Q: The target is a SpoVT-AbrB domain-containing protein from Paenibacillus, with the sequence: MLKELKIAIDKQQQVSVRTKDGEITVGLPKHSTDPERVKIYTPNEVVSVPLNEINHVMRIIGLPVK

The starting antibody Fv, numbered sequentially along each chain, is: VH: QVQLVQSGGEVKKPGASVKVSCKASGYNFTIGEVSWVRQAPGQGLEWMGWITPGDGETNYEQKFQGRVTMTTDTSTGTAYMELRSLTSDDTAVYYCARGFLNEENLDLINGLVVWGQGTTVTVSS VL: DIQLTQSPDSLAVSLGERATINCKSSQSLLGKYRKKNALAWYQQKPGQPPKLLIYWASNRASGVPDRFSGSGSGTDFTLTISSLQAEDVAVYYCQQNRGGPYTFGGGTKVDIK

This is the structural model for those sequences.
Amino acid sequence: MLKELKIAIDKQQQVSVRTKDGEITVGLPKHSTDPERVKIYTPNEVVSVPLNEINHVMRIIGLPVK
Amino acid sequence: QVQLVQSGGEVKKPGASVKVSCKASGYNFTIGEVSWVRQAPGQGLEWMGWITPGDGETNYEQKFQGRVTMTTDTSTGTAYMELRSLTSDDTAVYYCARGFLNEENLDLINGLVVWGQGTTVTVSS
Amino acid sequence: DIQLTQSPDSLAVSLGERATINCKSSQSLLGKYRKKNALAWYQQKPGQPPKLLIYWASNRASGVPDRFSGSGSGTDFTLTISSLQAEDVAVYYCQQNRGGPYTFGGGTKVDIK
């Protein structure tokens, strides 16, 4: 799952991230200044998620069209 | 134009199994989960579980753990729910449903936006 | 598991009057990483699948009339129909999708008085 996140960051692809508590965040992942976290840019906010709390990552390929 | 079209109704005897199909169209099938929800006659909605089509990850409600199997066929864009060891308590309408990602702004609509038409399963001796 | 309790079980309201449905969660539905409550409201008419009305506790889904509004946070949530219409006779469900397993409230039947 972290390999998918790294690929998405490198290719600037949107992701759907589910944390262990079941919360879902959809957005553009970027590196954080904290190496144990990832920043996910949503339309309304930047969400900081601990890497060790990520349960599932799915890359959303072909989205978005600008 | 996102649609979920389910297989037809079925009549089963106790102890049998049923497998309901849910064909998706109008979106990338591998995005998001497909949830299964059932409703017994005169009763409320009961969430059964979800499956993530991209990698086949499942999450089943504890009541159905061991009796339910959810699968996908990404080549056809179809989700399946199989329920085994049926009893009369499993008589219900079974729905597939999913959330929706607004593709214009990538805003997650955190709710079941698209529903299949329902599949009536009747379990009788 | 997160349990949802709806009240009342049934409600009779005169045409044009306000209908109020409550949903109480056994745990907070506020996201740990997002500032949103993961609660949805559905309308279901006989013989039809449910229809999403409200998501994120207060966001109206596309095509839903303005008379439907959602409010609340944490554990206490409300669906309000500001001026009941004949076509609003239905059963209404809340649902949490904060954490799996997702769960529904028991439903509230709304009728015209």

A: Every structure and outcome here is a computed prediction, not a measurement.

Q: What does the first trial, L:Y33F in the light chain's CDR-L1, do?

A: It is predicted to leave binding about the same. Like L:Tyr33, the phenylalanine rests against the target's Thr19, Glu23 and Pro50 and makes a backbone hydrogen bond to Glu23. It also reaches the target's Glu53, while L:Arg34 loses touch with the target's Thr25. The hydroxyl seems dispensable, and the starting design remains the incumbent, or best so far.

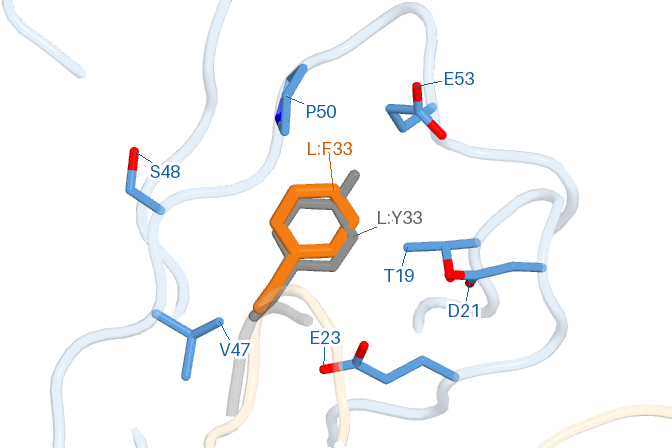
L:Y33F near the target's Thr19, Glu23, Pro50 and Glu53, with the old side chain gray, the new one orange and target residues blue. Dashes in these pictures mark polar contacts in a single prediction; the description keeps to bonds found in a majority of the models.

Q: What about H:L106I, in the heavy chain's CDR-H3?

A: Predicted binding hardly changes. Both isomers lie against the target's Gln14, which suggests that either shape fits. H:Leu101 picks up the target's Ile60, but the mutation is not kept.

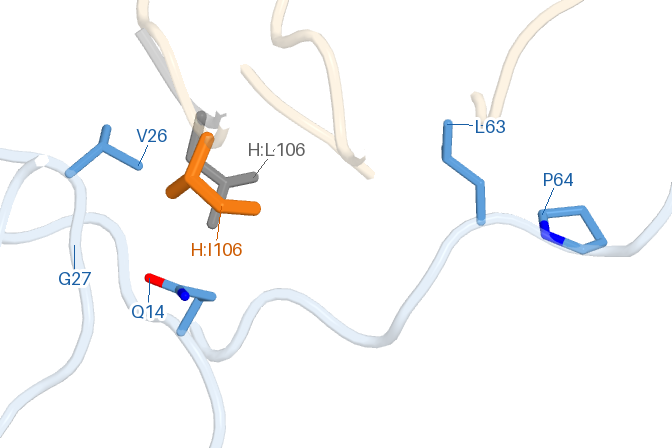
H:L106I with the target's Gln14, Val26 and Leu63.

Q: And H:E33L, in CDR-H1?

A: This is predicted to be roughly neutral, so the incumbent stays. H:Glu33 forms a salt bridge with the target's Arg18, whereas leucine leans on the target's Ile24. H:Leu108 loses that same isoleucine, and L:Arg98 loses a hydrogen bond to the backbone of the target's Asp21. The new hydrophobic contact may offset the losses.

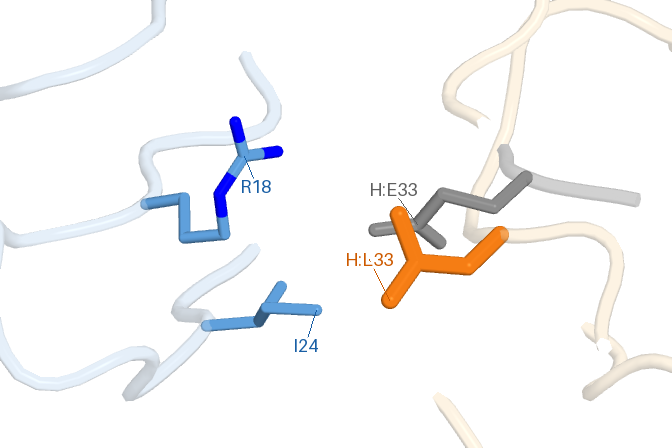
H:E33L with the target's Arg18 and Ile24.

Q: How does H:T30L, in the same loop, fare?

A: It is predicted to improve binding and becomes the incumbent. H:Thr30 only grazes the target's Met58, and leucine has no lasting contact, so the effect is probably indirect. H:Asn105 and H:Asp107 now meet the target's Pro43, and L:Tyr33 adds the target's Val49. Meanwhile, H:Glu103 leaves the target's Leu63, and L:Arg98 gives up its hydrogen bond to the backbone of the target's Asp21.

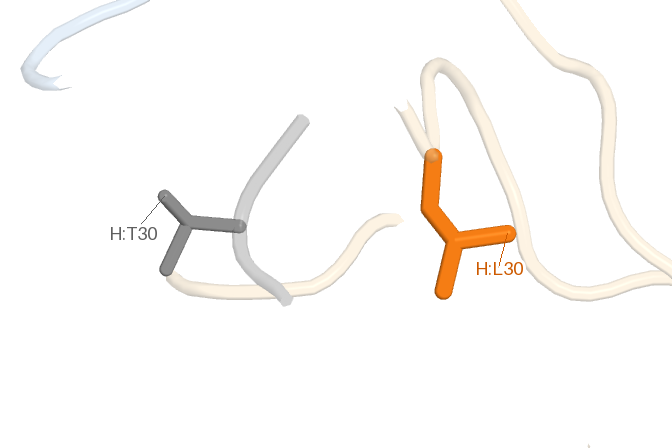
H:T30L, with the old binder laid onto the new pose and no target residue close enough to draw.

Q: With H:Leu30 in place, what does L:N59S do?

A: Binding is expected to stay much as it is, and the mutation is dropped. Neither small polar residue at this CDR-L2 position touches the target consistently.

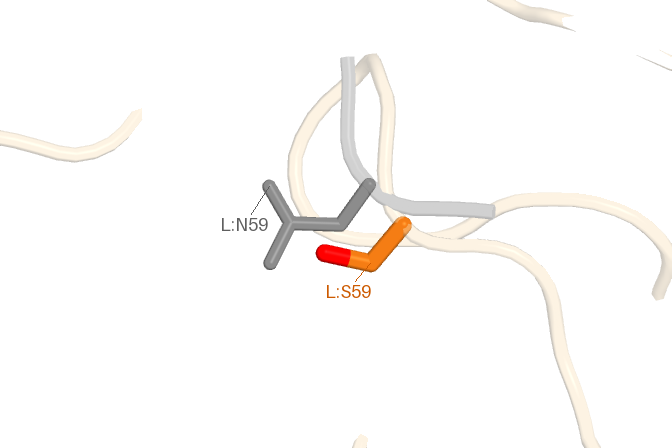
L:N59S, with no target residue close enough to draw.

Q: What happens with H:L101I, in CDR-H3?

A: The swap is predicted to impair binding and is set aside. H:Leu101 spans the target's Val26 and Leu63, but isoleucine holds only the valine. The loop also loses the target's Pro43, and H:Glu57 replaces H:Thr52 against the target's His56. Branching closer to the backbone may suit this hydrophobic patch less well.

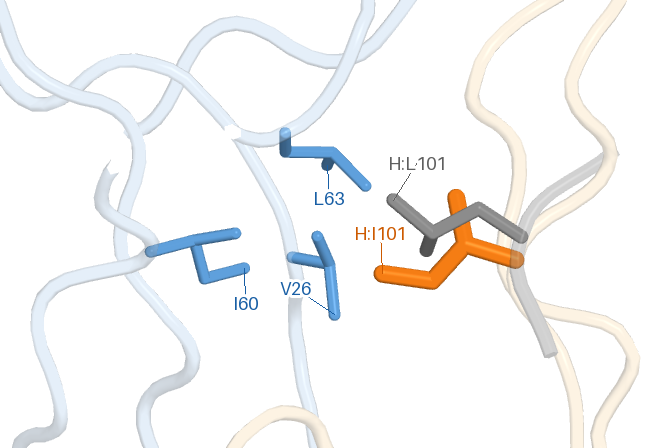
H:L101I with the target's Val26, Ile60 and Leu63.

Q: And L:G31L, in CDR-L1?

A: It is predicted to impair binding severely, so glycine stays. L:Gly31 just brushes the target's Glu23, and with leucine the complex cannot be placed reliably. The next three residues all make backbone hydrogen bonds to that glutamate, so glycine may permit a loop shape or close approach that leucine prevents.

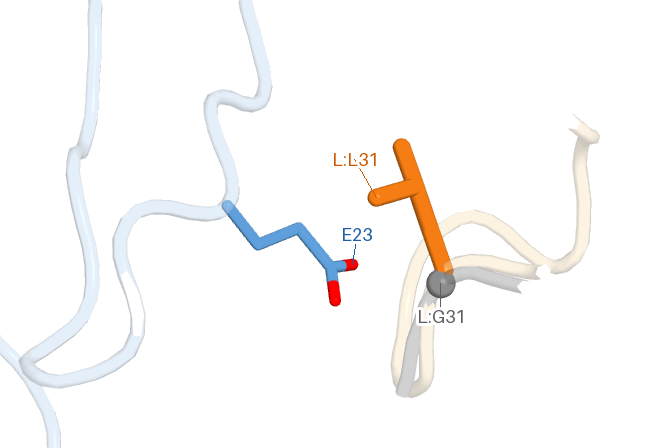
L:G31L beside the target's Glu23.

Q: What does L:R98S do in CDR-L3?

A: Serine here is predicted to impair binding greatly and is rejected. L:Arg98 forms a salt bridge with the target's Asp21, and the mutant has no dependable modelled arrangement. Short and uncharged, serine presumably cannot replace that anchor.

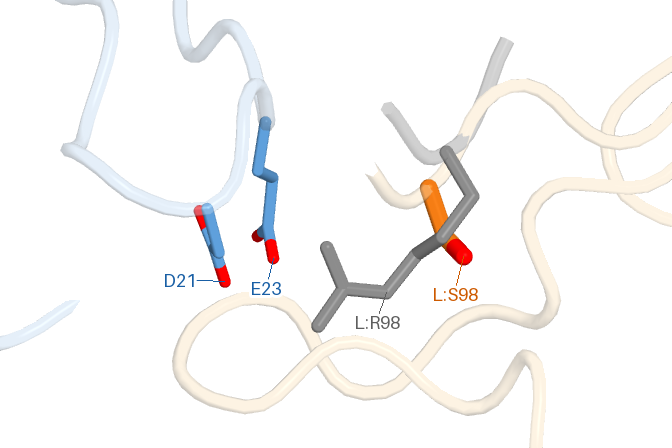
L:R98S with the target's Asp21 and Glu23.

Q: How about H:D55K, in CDR-H2?

A: The charge reversal makes little predicted difference to binding and is not adopted. H:Asp55 hydrogen-bonds to the target's His56, while lysine lies against it. Simple contact appears to serve about as well as the hydrogen bond.

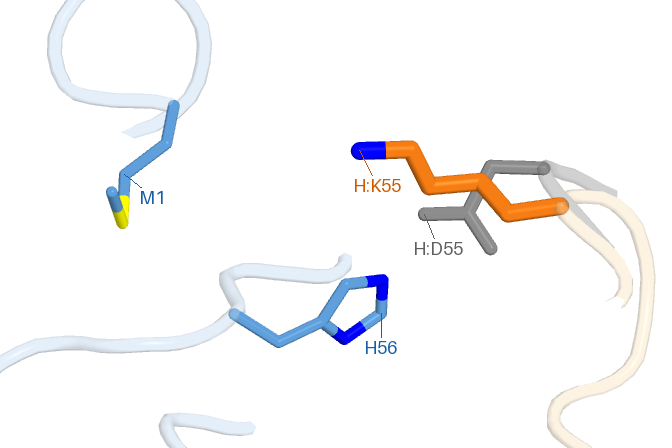
H:D55K with the target's Met1 and His56.

Q: What of H:N28Y/H:D107E, in CDR-H1 and CDR-H3?

A: Together they are predicted to impair binding, and neither is kept. H:Tyr28, like the asparagine, finds no stable partner. H:Asp107 sits against the target's Pro43, which the longer glutamate only skims. H:Asn105 loses that proline too, H:Leu108 loses the target's Ile24, and L:Tyr33 loses the target's Val49. A loosened CDR-H3 is plausible, though neither mutation is tested alone on this incumbent.

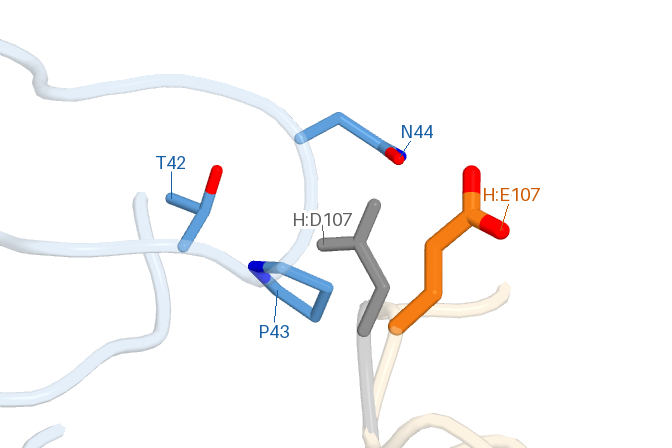
H:D107E with the target's Thr42, Pro43 and Asn44.

Q: And H:L106I/H:D107N, side by side in CDR-H3?

A: This pair is predicted to impair binding, leaving the incumbent in place. H:Ile106 settles against the target's Gln14, Val26 and Leu63, where leucine has only glancing contacts. However, H:Asn107 hardly reaches the target's Pro43 and Asn44, and H:Asn105 slips off the proline. H:Glu33 loses its salt bridge to the target's Arg18, and H:Thr52 leaves the target's His56. Since H:L106I alone is neutral in the starting design, suspicion falls on H:D107N, without proof.

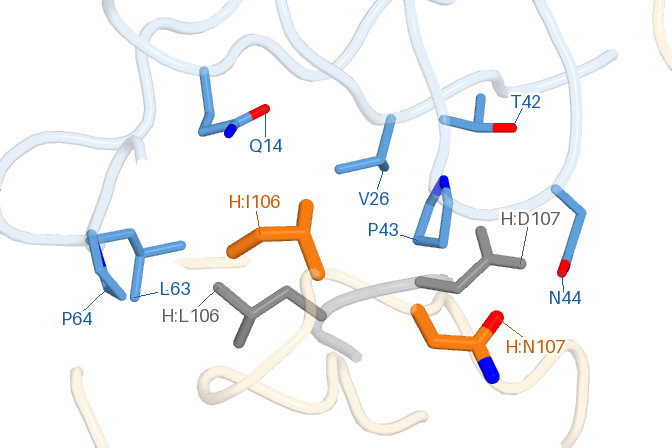
H:L106I/H:D107N with the target's Gln14, Val26, Pro43, Asn44 and Leu63.

Q: What comes of L:G99Y/L:Y102P, in CDR-L3?

A: Predicted binding is about level, so the incumbent stands. L:Tyr99 presses on the target's Asp21, which glycine scarcely touches, while proline loses L:Tyr102's hydrogen bond to the backbone of the target's Gly22. The binder shifts: L:Arg98 gains a salt bridge with the target's Glu23, H:Glu57 loses one with the target's Arg18, and H:Leu101 leaves the target's Val26. Gains and losses seem to cancel.

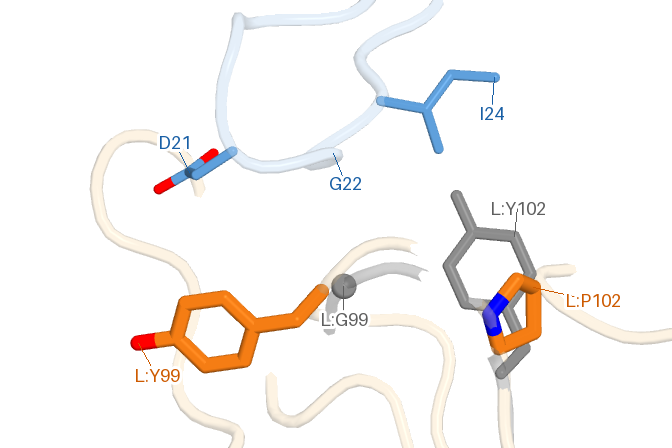
L:G99Y/L:Y102P with the target's Asp21, Gly22 and Ile24.

Q: How does L:Y33W/L:R98Y fare?

A: It is predicted to impair binding sharply and is discarded. No trustworthy placement emerges to show new contacts. Tryptophan may crowd the site between the target's Thr19, Glu23, Val49 and Pro50, and tyrosine cannot form L:Arg98's salt bridge with the target's Asp21. Given L:R98S, losing the arginine could be explanation enough.

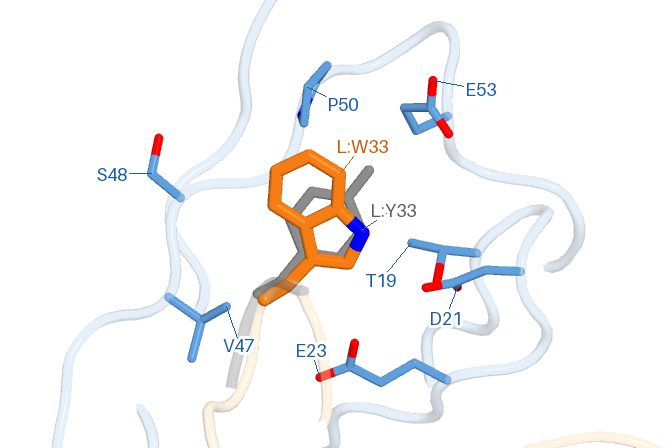
L:Y33W with the target's Thr19, Glu23 and Pro50.

Q: What about H:L101E/L:R34N?

A: The combination is predicted to impair binding and is not carried forward. H:Glu101 abandons the target's Val26 and Leu63, a hydrophobic pair ill suited to a charge. L:Asn34 keeps the backbone hydrogen bond to the target's Glu23 and adds a hydrogen bond to the backbone of Ile24. It loses the arginine's salt bridge with the target's Glu45 and its contacts with Thr25 and Thr42. The binder also moves, and CDR-H3 releases the target's Pro43. Either mutation could be responsible.

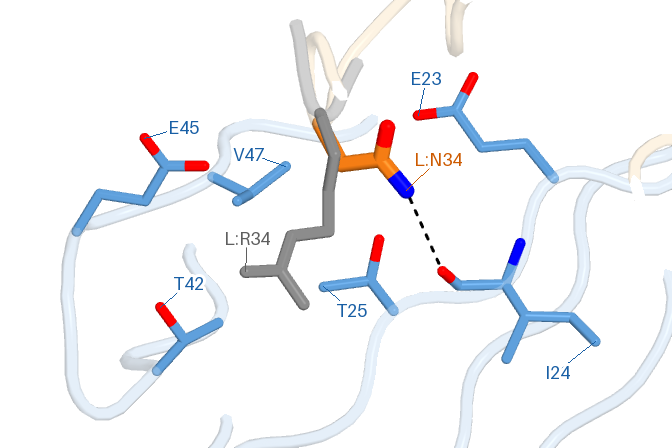
L:R34N with the target's Glu23, Ile24, Thr25, Thr42, Glu45 and Val47.

Q: And H:W50Q, in CDR-H2?

A: Glutamine is predicted to impair binding, so tryptophan remains. H:Trp50 lies against the target's Arg18, as aromatic rings often do with arginine, whereas glutamine makes no regular contact. H:Glu33 also loses its salt bridge to that arginine, suggesting that the ring helps position it. New contacts with the target's His56, Met58 and Ile61 apparently do not compensate.

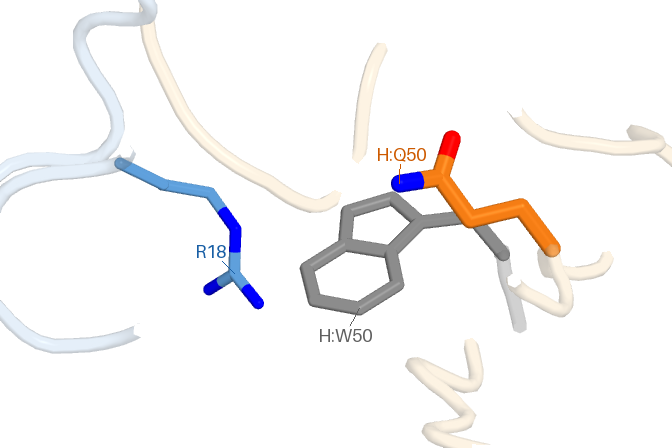
H:W50Q beside the target's Arg18.

Q: What does H:N28Y/L:Y102R do?

A: These mutations are predicted to improve binding, and both enter the incumbent. H:Tyr28 lightly touches the target's Leu63 and Pro64, where asparagine has no steady contact. L:Arg102 preserves the tyrosine's hydrogen bond to the backbone of the target's Gly22, and H:Ile31 loses the target's Ile60. Added positive charge may suit the target's nearby Asp21 and Glu23, but the contacts explain little, and neither mutation can be credited alone.

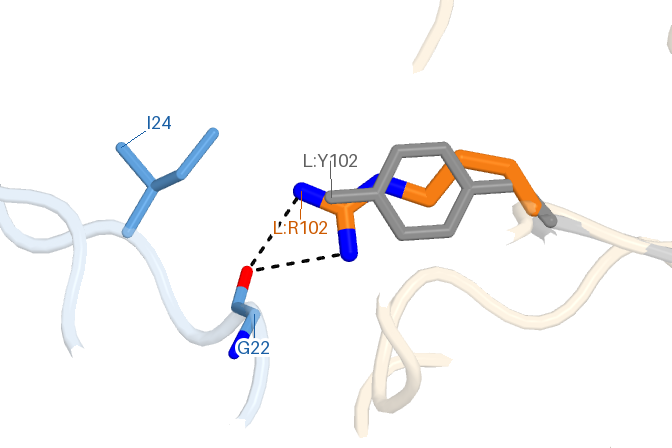
L:Y102R with the target's Gly22 and Ile24.

Q: From there, what does H:Y28V do?

A: Valine is predicted to improve binding further and is kept. Where tyrosine only skirts the target's Leu63 and Pro64, H:Val28 nestles against its Gly62 and Leu63. A compact hydrophobic side chain probably fits this loop more closely than a large ring.

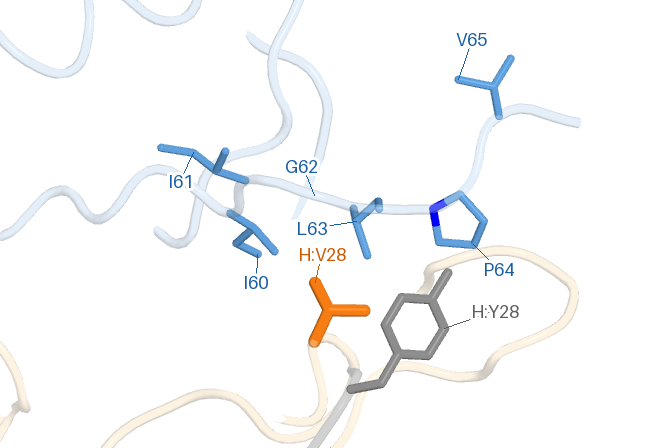
H:Y28V with the target's Gly62, Leu63 and Pro64.

Q: Which design is best overall?

A: The one carrying H:N28V/H:T30L/L:Y102R. It is predicted to bind far better than the start, with moderate confidence in the modelled interface. Its sequence is: VH: QVQLVQSGGEVKKPGASVKVSCKASGYVFLIGEVSWVRQAPGQGLEWMGWITPGDGETNYEQKFQGRVTMTTDTSTGTAYMELRSLTSDDTAVYYCARGFLNEENLDLINGLVVWGQGTTVTVSS VL: DIQLTQSPDSLAVSLGERATINCKSSQSLLGKYRKKNALAWYQQKPGQPPKLLIYWASNRASGVPDRFSGSGSGTDFTLTISSLQAEDVAVYYCQQNRGGPRTFGGGTKVDIK

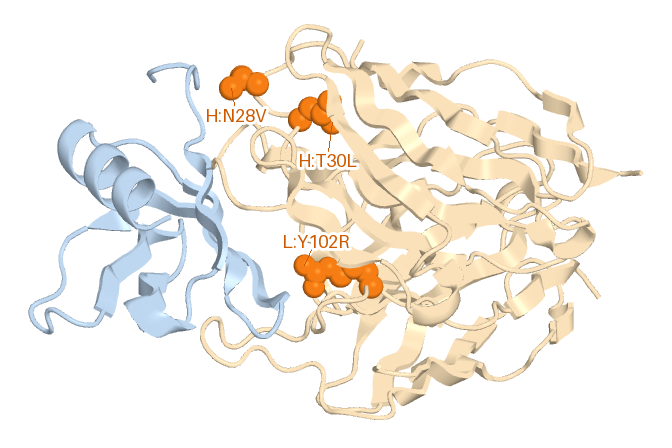
The final complex, with the target pale blue, the binder pale orange and side chains that differ from the start as orange spheres.

Q: What does this target want from a binder?

A: Around the target's acidic Asp21, Glu23 and Glu45, the predictions favor L:Arg98, flexible L:Gly31 and tyrosine or phenylalanine at L:33. L:Arg34 and L:Arg102 also appear suitable, though neither is tested alone.

For the target's Arg18, they favor aromatic H:Trp50. For its hydrophobic patch around Val26 and Leu63, they favor H:Leu101 and compact H:Val28. H:Leu30 seems to help indirectly, and H:Asp107 is worth keeping beside the target's Pro43. H:33, H:55, H:106 and L:59 each tolerate the single substitution tried.

The predictions argue most strongly against bulk at L:31 and removing L:Arg98. They also disfavor losing the ring at H:50 and replacing H:Leu101, even with its isomer.